The target was 6-carboxy-5,6,7,8-tetrahydropterin synthase from Taylorella equigenitalis. The site, addressed by an antibody Fv, comprised a helix rich in charged residues, the loop following it and a long neighbouring loop. Nothing was measured: all structures and effects on binding described here are computed predictions.

Target sequence: MKVVKTFNFDIAHLLDGHDGKCKNLHGHTYRLEVEVAGPVIEDGPKKGMVIDFADLKSVVDDLIIARMDHAFLYDSTNERETAIAQLLEGWNMKTYPFKHRTTAENISRHIFDLLRERLEGVNRVRLWETPSSYSECTFDDEI

Starting design: VH: EVQLVESGGGLVKPGGSLKLSCAASGFTFDKYLLSWVRQTPEKRLELVAHIFAVDDEEYYPDTVKGRFTISRDNAKNTLYLQMSSLKSEDTAMYYCTRSSRGWRRSTYWGQGTTLTVSS VL: DIVMTQSHKFMSTSVGDRVSITCKASQDVSNSLAWYQQRPGQSPKLLIYSASKRDTGVPDRFTGSGSGTDFTFTISSVQAEDLAVYYCQQRKGDSLTFGGGTKLEIK

In silico complex, binder last:
């Protein structure tokens, strides 16, 4: 059985060295879908659930939304992106470092890996950059 | 096969310091949540620390927070526990543990190393 | 912290008996509960995770049930090698607290 909960958050970033528009500082309103798969709980007060949606919400809010919403996401291995992040941090603004270029693929992978360490049964993450385009990370993409 | 081998235990006086090591093999070291769990002489099991694989975030219960530091060296496949300001209550068998991939359960346990804190 | 209580420190049994060990959480842990077996002189071994799922290679006689705050671990037909201490552990919060353990002994 599978259940899905949707979350939204806003970010700013740039992809330093990109040969198109993404080289410029810009923002996204991301829609995040978190899918949990597993058997339905058979007894006790959680009977009939795959996961309590309140528990799912609490974890995603703490790990993802609270940390990334309204943040500058940047590649900490990139010198120019890090310099921007340091300036913003000096103004007490919110930043979030990645160890890779902040593409939808890398952001969705990072979110998937974080959530799997804290929740059993996280099966799939979709990160929508626009109403028509998303990046997806699944359980089958694990080594 | 997965192997976890703890070392560095011994006898220490109250207020002293000691560093434990856990040599790991048989798995991709930097892909798993790693933990130190101790067993007291009364046979109680207590989490001491864990370090998350993705963001290297550390967790400590209040009983050891500020006194103990977990760390790992991915080049050496080794987990560490630096302990300071040791108390008699820290006397225990210390186990290195590895989670299941991506899940917060201890699936593999080492054989343990003994710390005794005594005057 | 979430306190995990195993009300019986000792339980006596005989080979072939059915035995149940209980564990109570001080607050809701959903189904994020594990059961461990520790035989004398050995490290703990995971038997049950997610309250009711057996780990790989764990015999069918070991079962777990419950959700929320009240959990039960059952051995349907005790074998001689099952004489050990059994611990529950909550895995909902980062503290990963254990119950005090229940030692299973032969009468």
């Amino acid at each position: 059985m599978k259940v899905v909960k949707t979350f939204n958050f806003d970010i700013a970033h740039l992809l330093d060295g990109h040969d198109g528009k993404c080289k410029n500082l810009h923002g996204h309103t991301y829609r995040l879908e978190v899918e949990v798969a597993g058997p339905v709980i058979e007894d006790g007060p959680k009977k009939g659930m795959v996961i309590d949606f309140a528990d799912l919400k609490s974890v995603v809010d703490d790990l993802i939304i609270a940390r990334m919403d309204h943040a500058f996401l940047y590649d900490s291995t990139n010198e120019r992106e890090t310099a921007i992040a340091q300036l913003l941090e000096g103004w007490n603004m919110k930043t979030y470092p990645f160890k890779h270029r902040t593409t939808a693929e890398n952001i969705s992978r990072h979110i998937f890996d974080l959530l799997r360490e804290r929740l059993e049964g996280v099966n799939r993450v979709r990160l929508w950059e626009t109403p028509s385009s998303y990046s997806e990370c699944t359980f089958d993409d694990e080594i | 096969e997965v192997q976890l081998v703890e070392s560095g235990g011994g006898l220490v006086k109250p207020g002293g310091s000691l560093k434990l090591s856990c040599a790991a093999s048989g798995f991709t070291f930097d892909k798993y949540l790693l933990s130190w769990v101790r067993q007291t002489p009364e046979k109680r099991l207590e989490l001491v620390a864990h370090i998350f694989a993705v963001d290297d975030e550390e967790y400590y219960p209040d009983t050891v927070k500020g006194r103990f530091t977990i760390s790992r060296d991915n080049a050496k496949n080794t987990l560490y526990l630096q302990m300071s300001s040791l108390k008699s209550e820290d006397t225990a068998m210390y186990y290195c543990t590895r989670s299941s991939r991506g899940w917060r359960r201890s699936t593999y346990w080492g054989q343990g190393t003994t710390l005794t804190v005594s005057s | 912290d979430i306190v995990m209580t195993q009300s019986h420190k000792f339980m006596s049994t005989s080979v072939g008996d059915r035995v149940s060990i209980t564990c109570k959480a001080s607050q809701d842990v959903s189904n994020s509960l594990a059961w461990y077996q520790q035989r004398p002189g050995q490290s703990p071994k995971l038997l049950i995770y997610s309250a009711s799922k057996r780990d790989t290679g764990v015999p069918d006689r070991f079962t777990g049930s419950g959700s929320g705050t009240d959990f039960t671990f059952t051995i349907s037909s005790v074998q001689a090698e099952d004489l050990a201490v059994y611990y529950c552990q909550q895995r909902k919060g980062d503290s990963l607290t254990f119950g005090g353990g229940t030692k299973l002994e032969i009468k």

Numbering runs sequentially along each chain rather than following an antibody scheme. Binder residues carry HC (heavy chain) or LC (light chain), and unprefixed residues belong to the target. Initially, CDR-H2 and CDR-H3 lay against the helix around Glu117 and Arg118, while the light chain met Glu120, Asp55 and the long loop around Ile41 and Lys46. Each design was built from, and compared with, the best so far, termed the incumbent.

LC Asp28Gly + LC Tyr49Leu was predicted to be damaging. In the starting design, LC Asp28 in CDR-L1 formed a salt bridge with Lys46, albeit near the like charges of Asp52 and Asp55, and framework LC Tyr49 packed against Glu120. The variant could not be placed reliably on the target, so its contacts were unknown and neither change could be singled out.

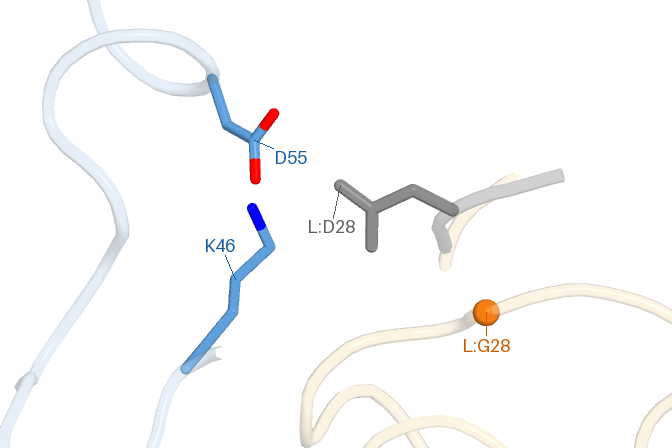
LC Asp28Gly beside target Lys46 and Asp55, with the old side chain gray, the new one orange and target residues blue, as in all close-ups. Throughout, dashed lines are the polar contacts of just the one model drawn; a bond that most other predictions lack is treated as absent in the text.

HC Arg105Tyr + LC Ser30Tyr was predicted to be advantageous and became the incumbent. In CDR-H3, HC Arg105 had made no stable contact, whereas the tyrosine lay against Glu120 and hydrogen-bonded to it. In CDR-L1, LC Ser30 had only hydrogen-bonded to Asp55. LC Tyr30 kept that bond, added one to the Asp52 backbone and packed against Ile41, Lys46, Val50 and Ile51. A ring tipped with a hydroxyl plausibly suited this hydrophobic patch with its polar rim. The binder also shifted: HC Arg104 gained hydrogen bonds to the backbone of Glu117 and Arg118, and LC Asp28 traded its salt bridge for a hydrogen bond to the Lys46 backbone.

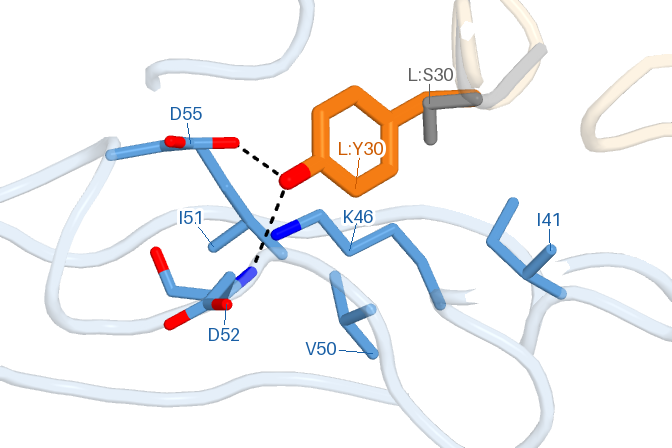
LC Ser30Tyr among target Ile41, Lys46, Val50, Ile51, Asp52 and Asp55, with the old binder superposed on the new pose.

The prediction for HC Leu33Asn + HC Trp103Val was damaging. HC Leu33 in CDR-H1 had only grazed Glu117, and asparagine hydrogen-bonded to it. In CDR-H3, valine retained the tryptophan's contact with Arg116. However, CDR-H2 gained contacts with Lys99 and His110 while the backbone of HC Ala53 and HC Val54 lost its hydrogen bonds to Glu117, a loss that may have outweighed the new bond.

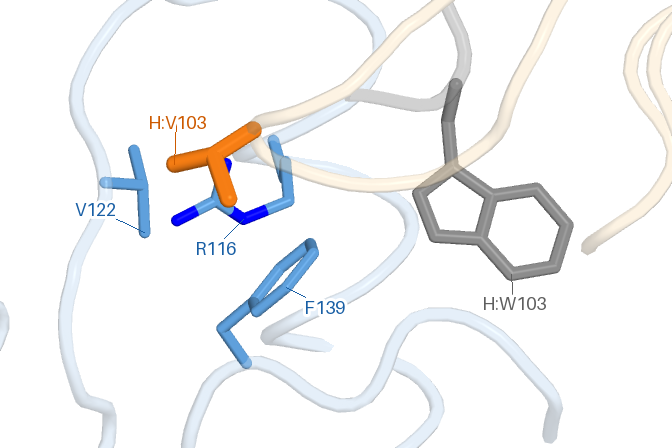
HC Trp103Val near target Arg116, Val122 and Phe139, with the old binder superposed on the new pose.

HC Arg104Lys + LC Asp55Phe was predicted to be tolerated, leaving the incumbent in place. The CDR-H3 lysine rested against Glu120, giving up the arginine's packing and backbone-directed hydrogen bonds at Glu117 and Arg118, which therefore appeared dispensable. LC position 55, in CDR-L2, had no consistent target contact with either residue.

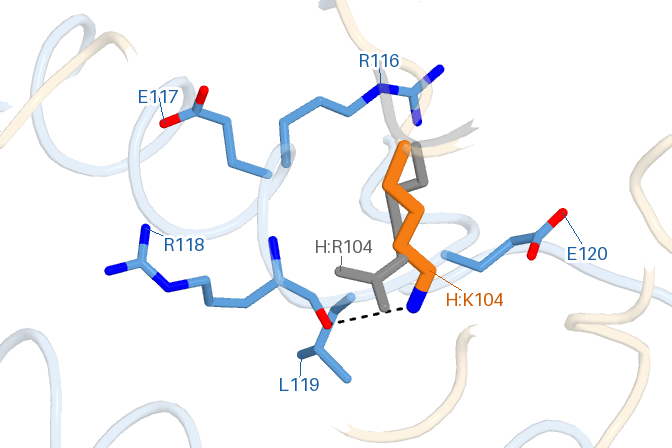
HC Arg104Lys alongside target residues Arg116 to Glu120.

HC Arg101Lys + LC Ser32Phe was likewise predicted to be tolerated and was not retained. The CDR-H3 lysine formed a salt bridge with Glu142, where arginine had made no lasting contact. In CDR-L1, phenylalanine gave up the serine's hydrogen bond to Glu120 but packed against both Leu119 and Glu120. Together these exchanges brought no net gain.

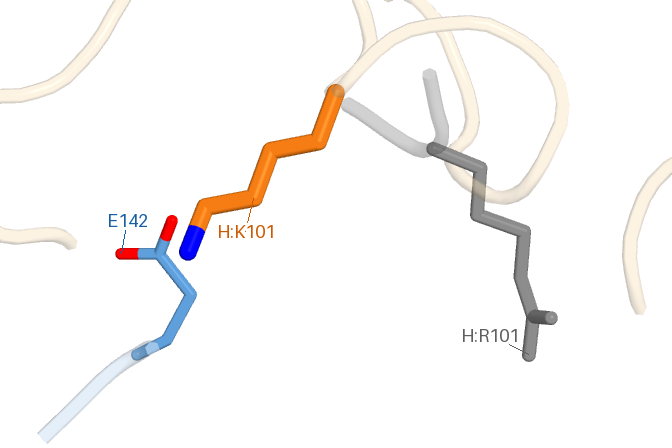
HC Arg101Lys and target Glu142.

Combining HC Tyr32Leu + HC Glu57Tyr was predicted to be damaging. HC position 32, in CDR-H1, stayed clear of the target. HC Glu57 in CDR-H2 had lightly touched Arg67 and Arg118, and tyrosine only brushed Arg118. HC Arg104 also lost its packing against Glu117. Removing an acid near these arginines may have been costly, although such faint contacts explained little.

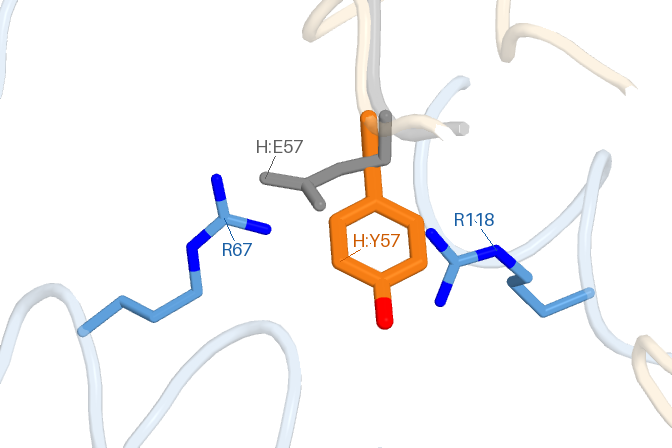
HC Glu57Tyr near target Arg67 and Arg118.

HC Tyr32Asn + LC Asp28Asn was predicted to be tolerated, and the incumbent stood. HC position 32 again made no stable contact. LC Asn28 still packed against Lys46 but lacked the aspartate's hydrogen bond to its backbone, suggesting that neither this bond nor the charge was essential.

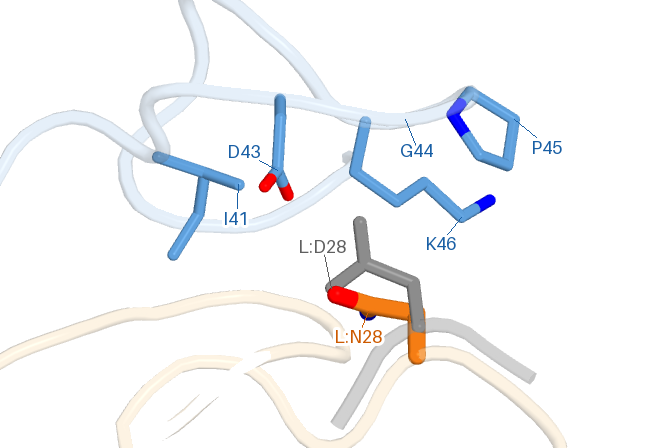
LC Asp28Asn by target Ile41 and the loop from Asp43 to Lys46.

The single change HC Phe52Ile was predicted to be severely damaging. The CDR-H2 phenylalanine had packed against Glu117 and Arg118, whereas isoleucine reached only Glu117. The neighbouring backbone lost its hydrogen bonds to Glu117, HC Asp55 left Leu114, and new contacts formed with Lys99 and His110. The flat ring probably both covered the long target side chains and held the loop in register.

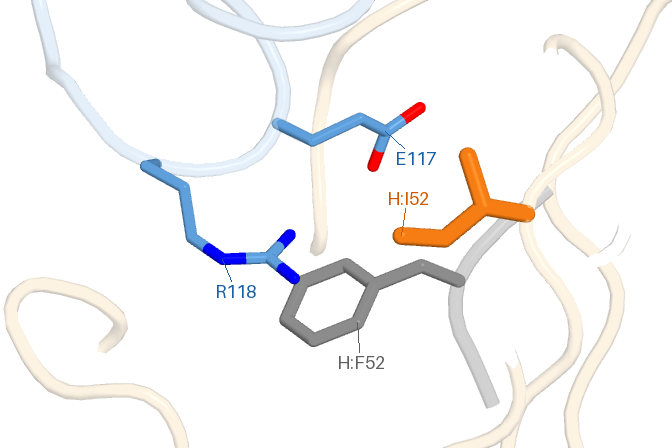
HC Phe52Ile against target Glu117 and Arg118.

HC Phe52His + LC Ser50Ile was predicted to be damaging. Histidine preserved the packing against Glu117 and Arg118 and hydrogen-bonded to Glu117, but the HC Val54 backbone lost its bond to that residue. In CDR-L2, isoleucine replaced the serine's hydrogen bond to Glu120 with packing alone. Either change could have been responsible.

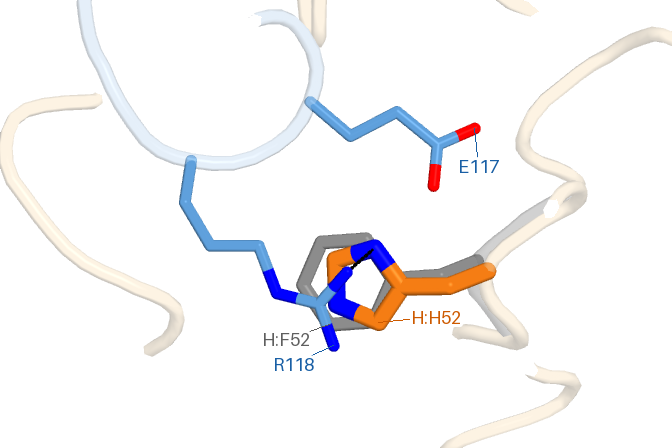
HC Phe52His against target Glu117 and Arg118.

LC Tyr30Phe, which removed only a hydroxyl, was predicted to be strongly damaging. The ring still touched Ile41, Lys46 and Asp55, but the hydrogen bonds to Asp55 and the Asp52 backbone disappeared, as did packing against Val50 and Ile51. The hydroxyl thus seemed to seat the ring in the hydrophobic patch.

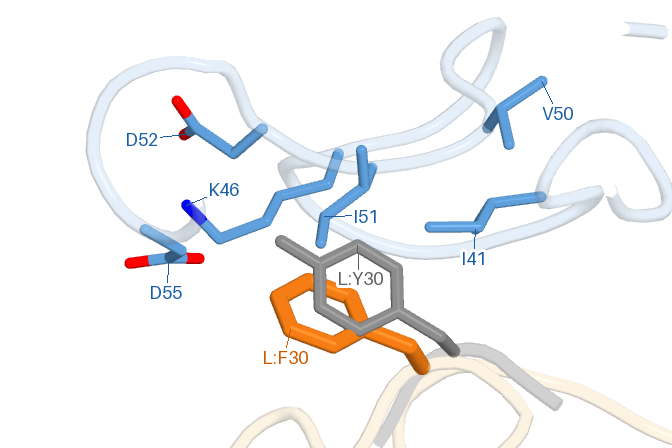
LC Tyr30Phe among target Ile41, Lys46, Val50, Ile51, Asp52 and Asp55.

For HC Val54Met + LC Asn31Pro, the predicted effect was damaging. In CDR-H2, methionine kept the valine's contacts with Asp113, Leu114 and Glu117 and extended to His110. In CDR-L1, proline gave up the asparagine's packing against Pro39 and scarcely reached Glu120. HC Arg104 also lost its hydrogen bonds to the helix backbone. The added reach along the helix was apparently insufficient to offset the disturbance.

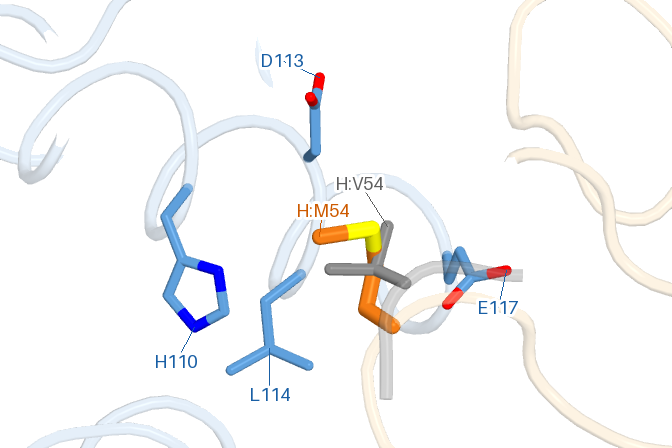
HC Val54Met beside target His110, Asp113, Leu114 and Glu117.

LC Asn31Trp + LC Ser32Phe was predicted to be advantageous and replaced the incumbent. Where asparagine had touched only Pro39, tryptophan spread over Ala37, Gly38, Pro39, Val50 and Glu120, a largely nonpolar surface suited to a broad ring. LC Phe32 again exchanged a hydrogen bond to Glu120 for packing against Leu119 and Glu120. Because it had brought no gain in its earlier pairing, the tryptophan was the likelier contributor.

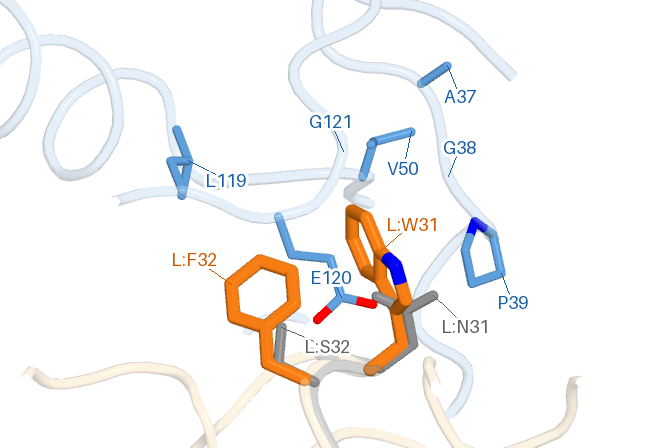
LC Asn31Trp + LC Ser32Phe near target Ala37 to Pro39, Val50 and Leu119 to Gly121.

HC Leu33Ile + HC Gly102Pro was predicted to be tolerated and was not carried forward. Isoleucine packed against Glu117 more fully than leucine had, and HC Glu57 formed salt bridges with Arg67 and Arg118. In CDR-H3, proline lost the glycine's backbone hydrogen bond to Arg116 and barely reached that residue. The gains and the loss may have cancelled.

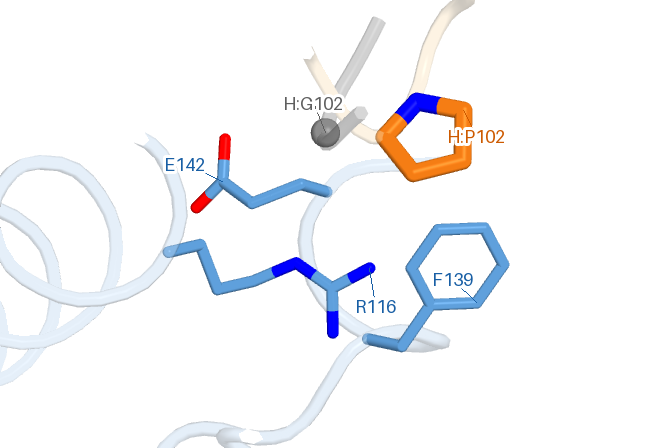
HC Gly102Pro near target Arg116, Phe139 and Glu142.

On its own, HC Leu33Pro was predicted to be advantageous, giving a new incumbent. Proline turned the leucine's marginal contact with Glu117 into packing. Isoleucine had done the same in a design without net benefit, so packing may not have been the whole explanation; proline may also have stiffened CDR-H1.

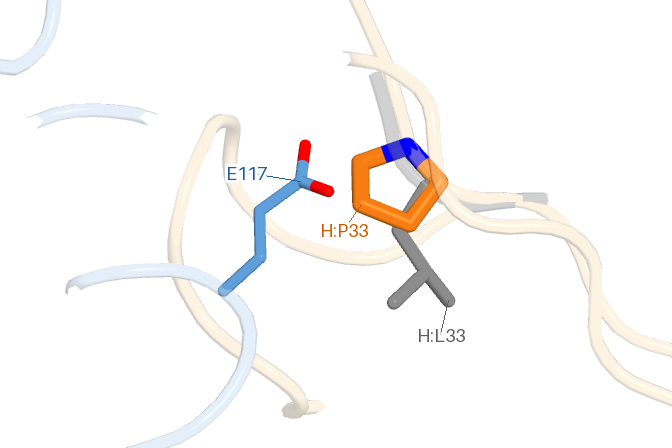
HC Leu33Pro next to target Glu117.

LC Phe32Tyr + LC Ser50Arg was predicted to be damaging. Tyrosine hydrogen-bonded to the Glu120 backbone but lost the phenylalanine's contact with Leu119, and arginine replaced the serine's hydrogen bond to Glu120 with a salt bridge. Meanwhile, LC Tyr30 and LC Trp31 both lost Val50, and LC Trp31 also left Ala37. The larger polar groups appeared to gain their bonds at the expense of nonpolar packing.

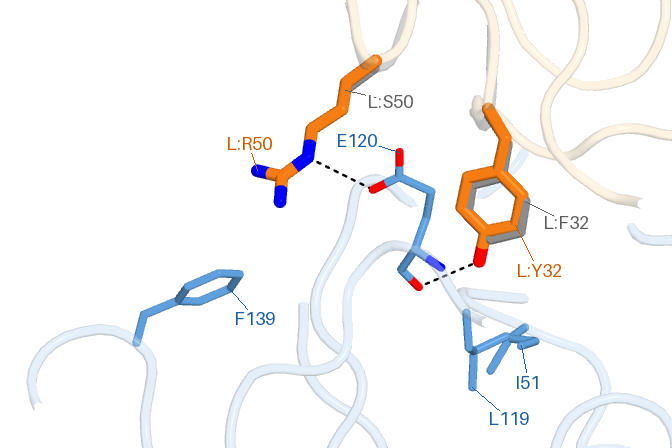
LC Phe32Tyr + LC Ser50Arg near target Ile51, Leu119, Glu120 and Phe139.

LC Tyr30Leu was predicted to be highly damaging. Of the tyrosine's partners, leucine kept only Ile41 and Lys46; it made no hydrogen bonds, and the binder shifted. As with phenylalanine, hydrophobicity alone seemed inadequate at this position.

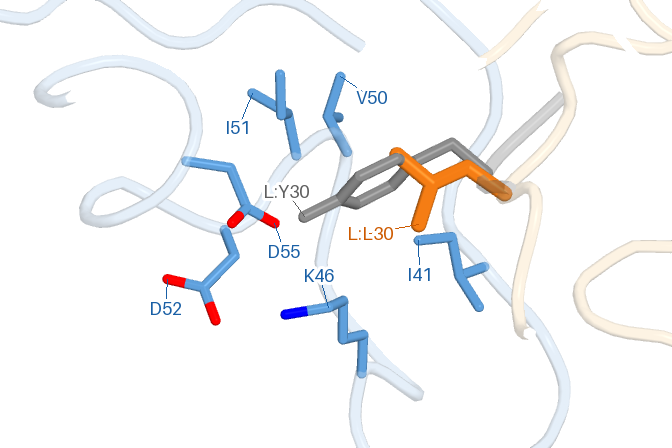
LC Tyr30Leu among target Ile41, Lys46, Val50, Ile51, Asp52 and Asp55.

The prediction for LC Trp31Ile was severely damaging. The tryptophan had covered Val36 through Pro39, Val50 and Glu120, whereas isoleucine, like the original asparagine, reached only Pro39. This isolated change indicated that the breadth of the indole ring mattered.

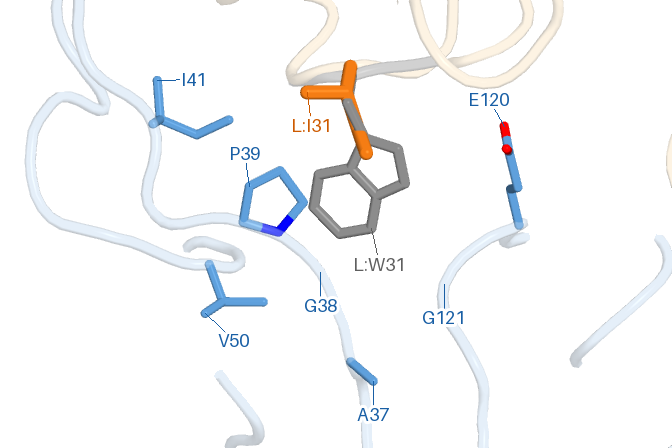
LC Trp31Ile near target Ala37 to Pro39, Ile41, Val50, Glu120 and Gly121.

The best design overall carried HC Leu33Pro + HC Arg105Tyr + LC Ser30Tyr + LC Asn31Trp + LC Ser32Phe. It was predicted to be far better than the starting design, and its interface was modelled with confidence.

Final design: VH: EVQLVESGGGLVKPGGSLKLSCAASGFTFDKYPLSWVRQTPEKRLELVAHIFAVDDEEYYPDTVKGRFTISRDNAKNTLYLQMSSLKSEDTAMYYCTRSSRGWRYSTYWGQGTTLTVSS VL: DIVMTQSHKFMSTSVGDRVSITCKASQDVYWFLAWYQQRPGQSPKLLIYSASKRDTGVPDRFTGSGSGTDFTFTISSVQAEDLAVYYCQQRKGDSLTFGGGTKLEIK

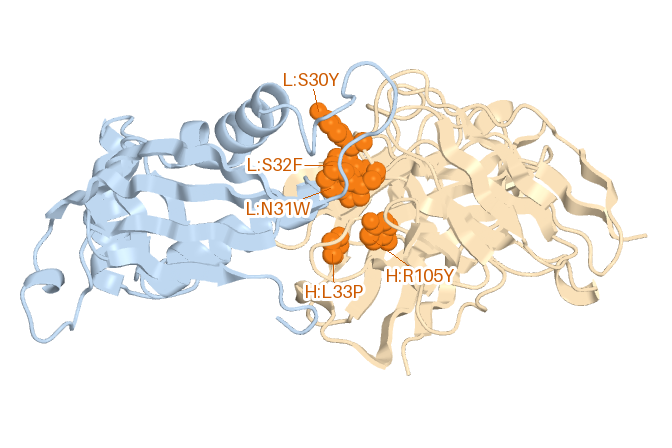
The final complex, with the target pale blue, the binder pale orange and side chains differing from the start as orange spheres.

The predictions favored an interface carried by aromatic residues at LC 30, LC 31 and HC 52. LC 30 needed tyrosine, its ring against Ile41, Val50 and Ile51 and its hydroxyl available to Asp55 and the Asp52 backbone. LC 31 favored tryptophan across Val36 to Pro39 and Val50. HC 52 favored phenylalanine over Glu117 and Arg118, with the adjacent backbone bonded to Glu117, which also preferred proline at HC 33. Around Glu120, the best design used HC Tyr105, LC Phe32 and LC Ser50, although their individual contributions were not isolated. LC 28, HC 101 and HC 104 accepted conservative changes. The predictions argued against aliphatic replacements for the key rings, removal of the LC Tyr30 hydroxyl, and new polar bonds that came with a loss of CDR-L1 packing or of the CDR-H2 backbone's hold on Glu117.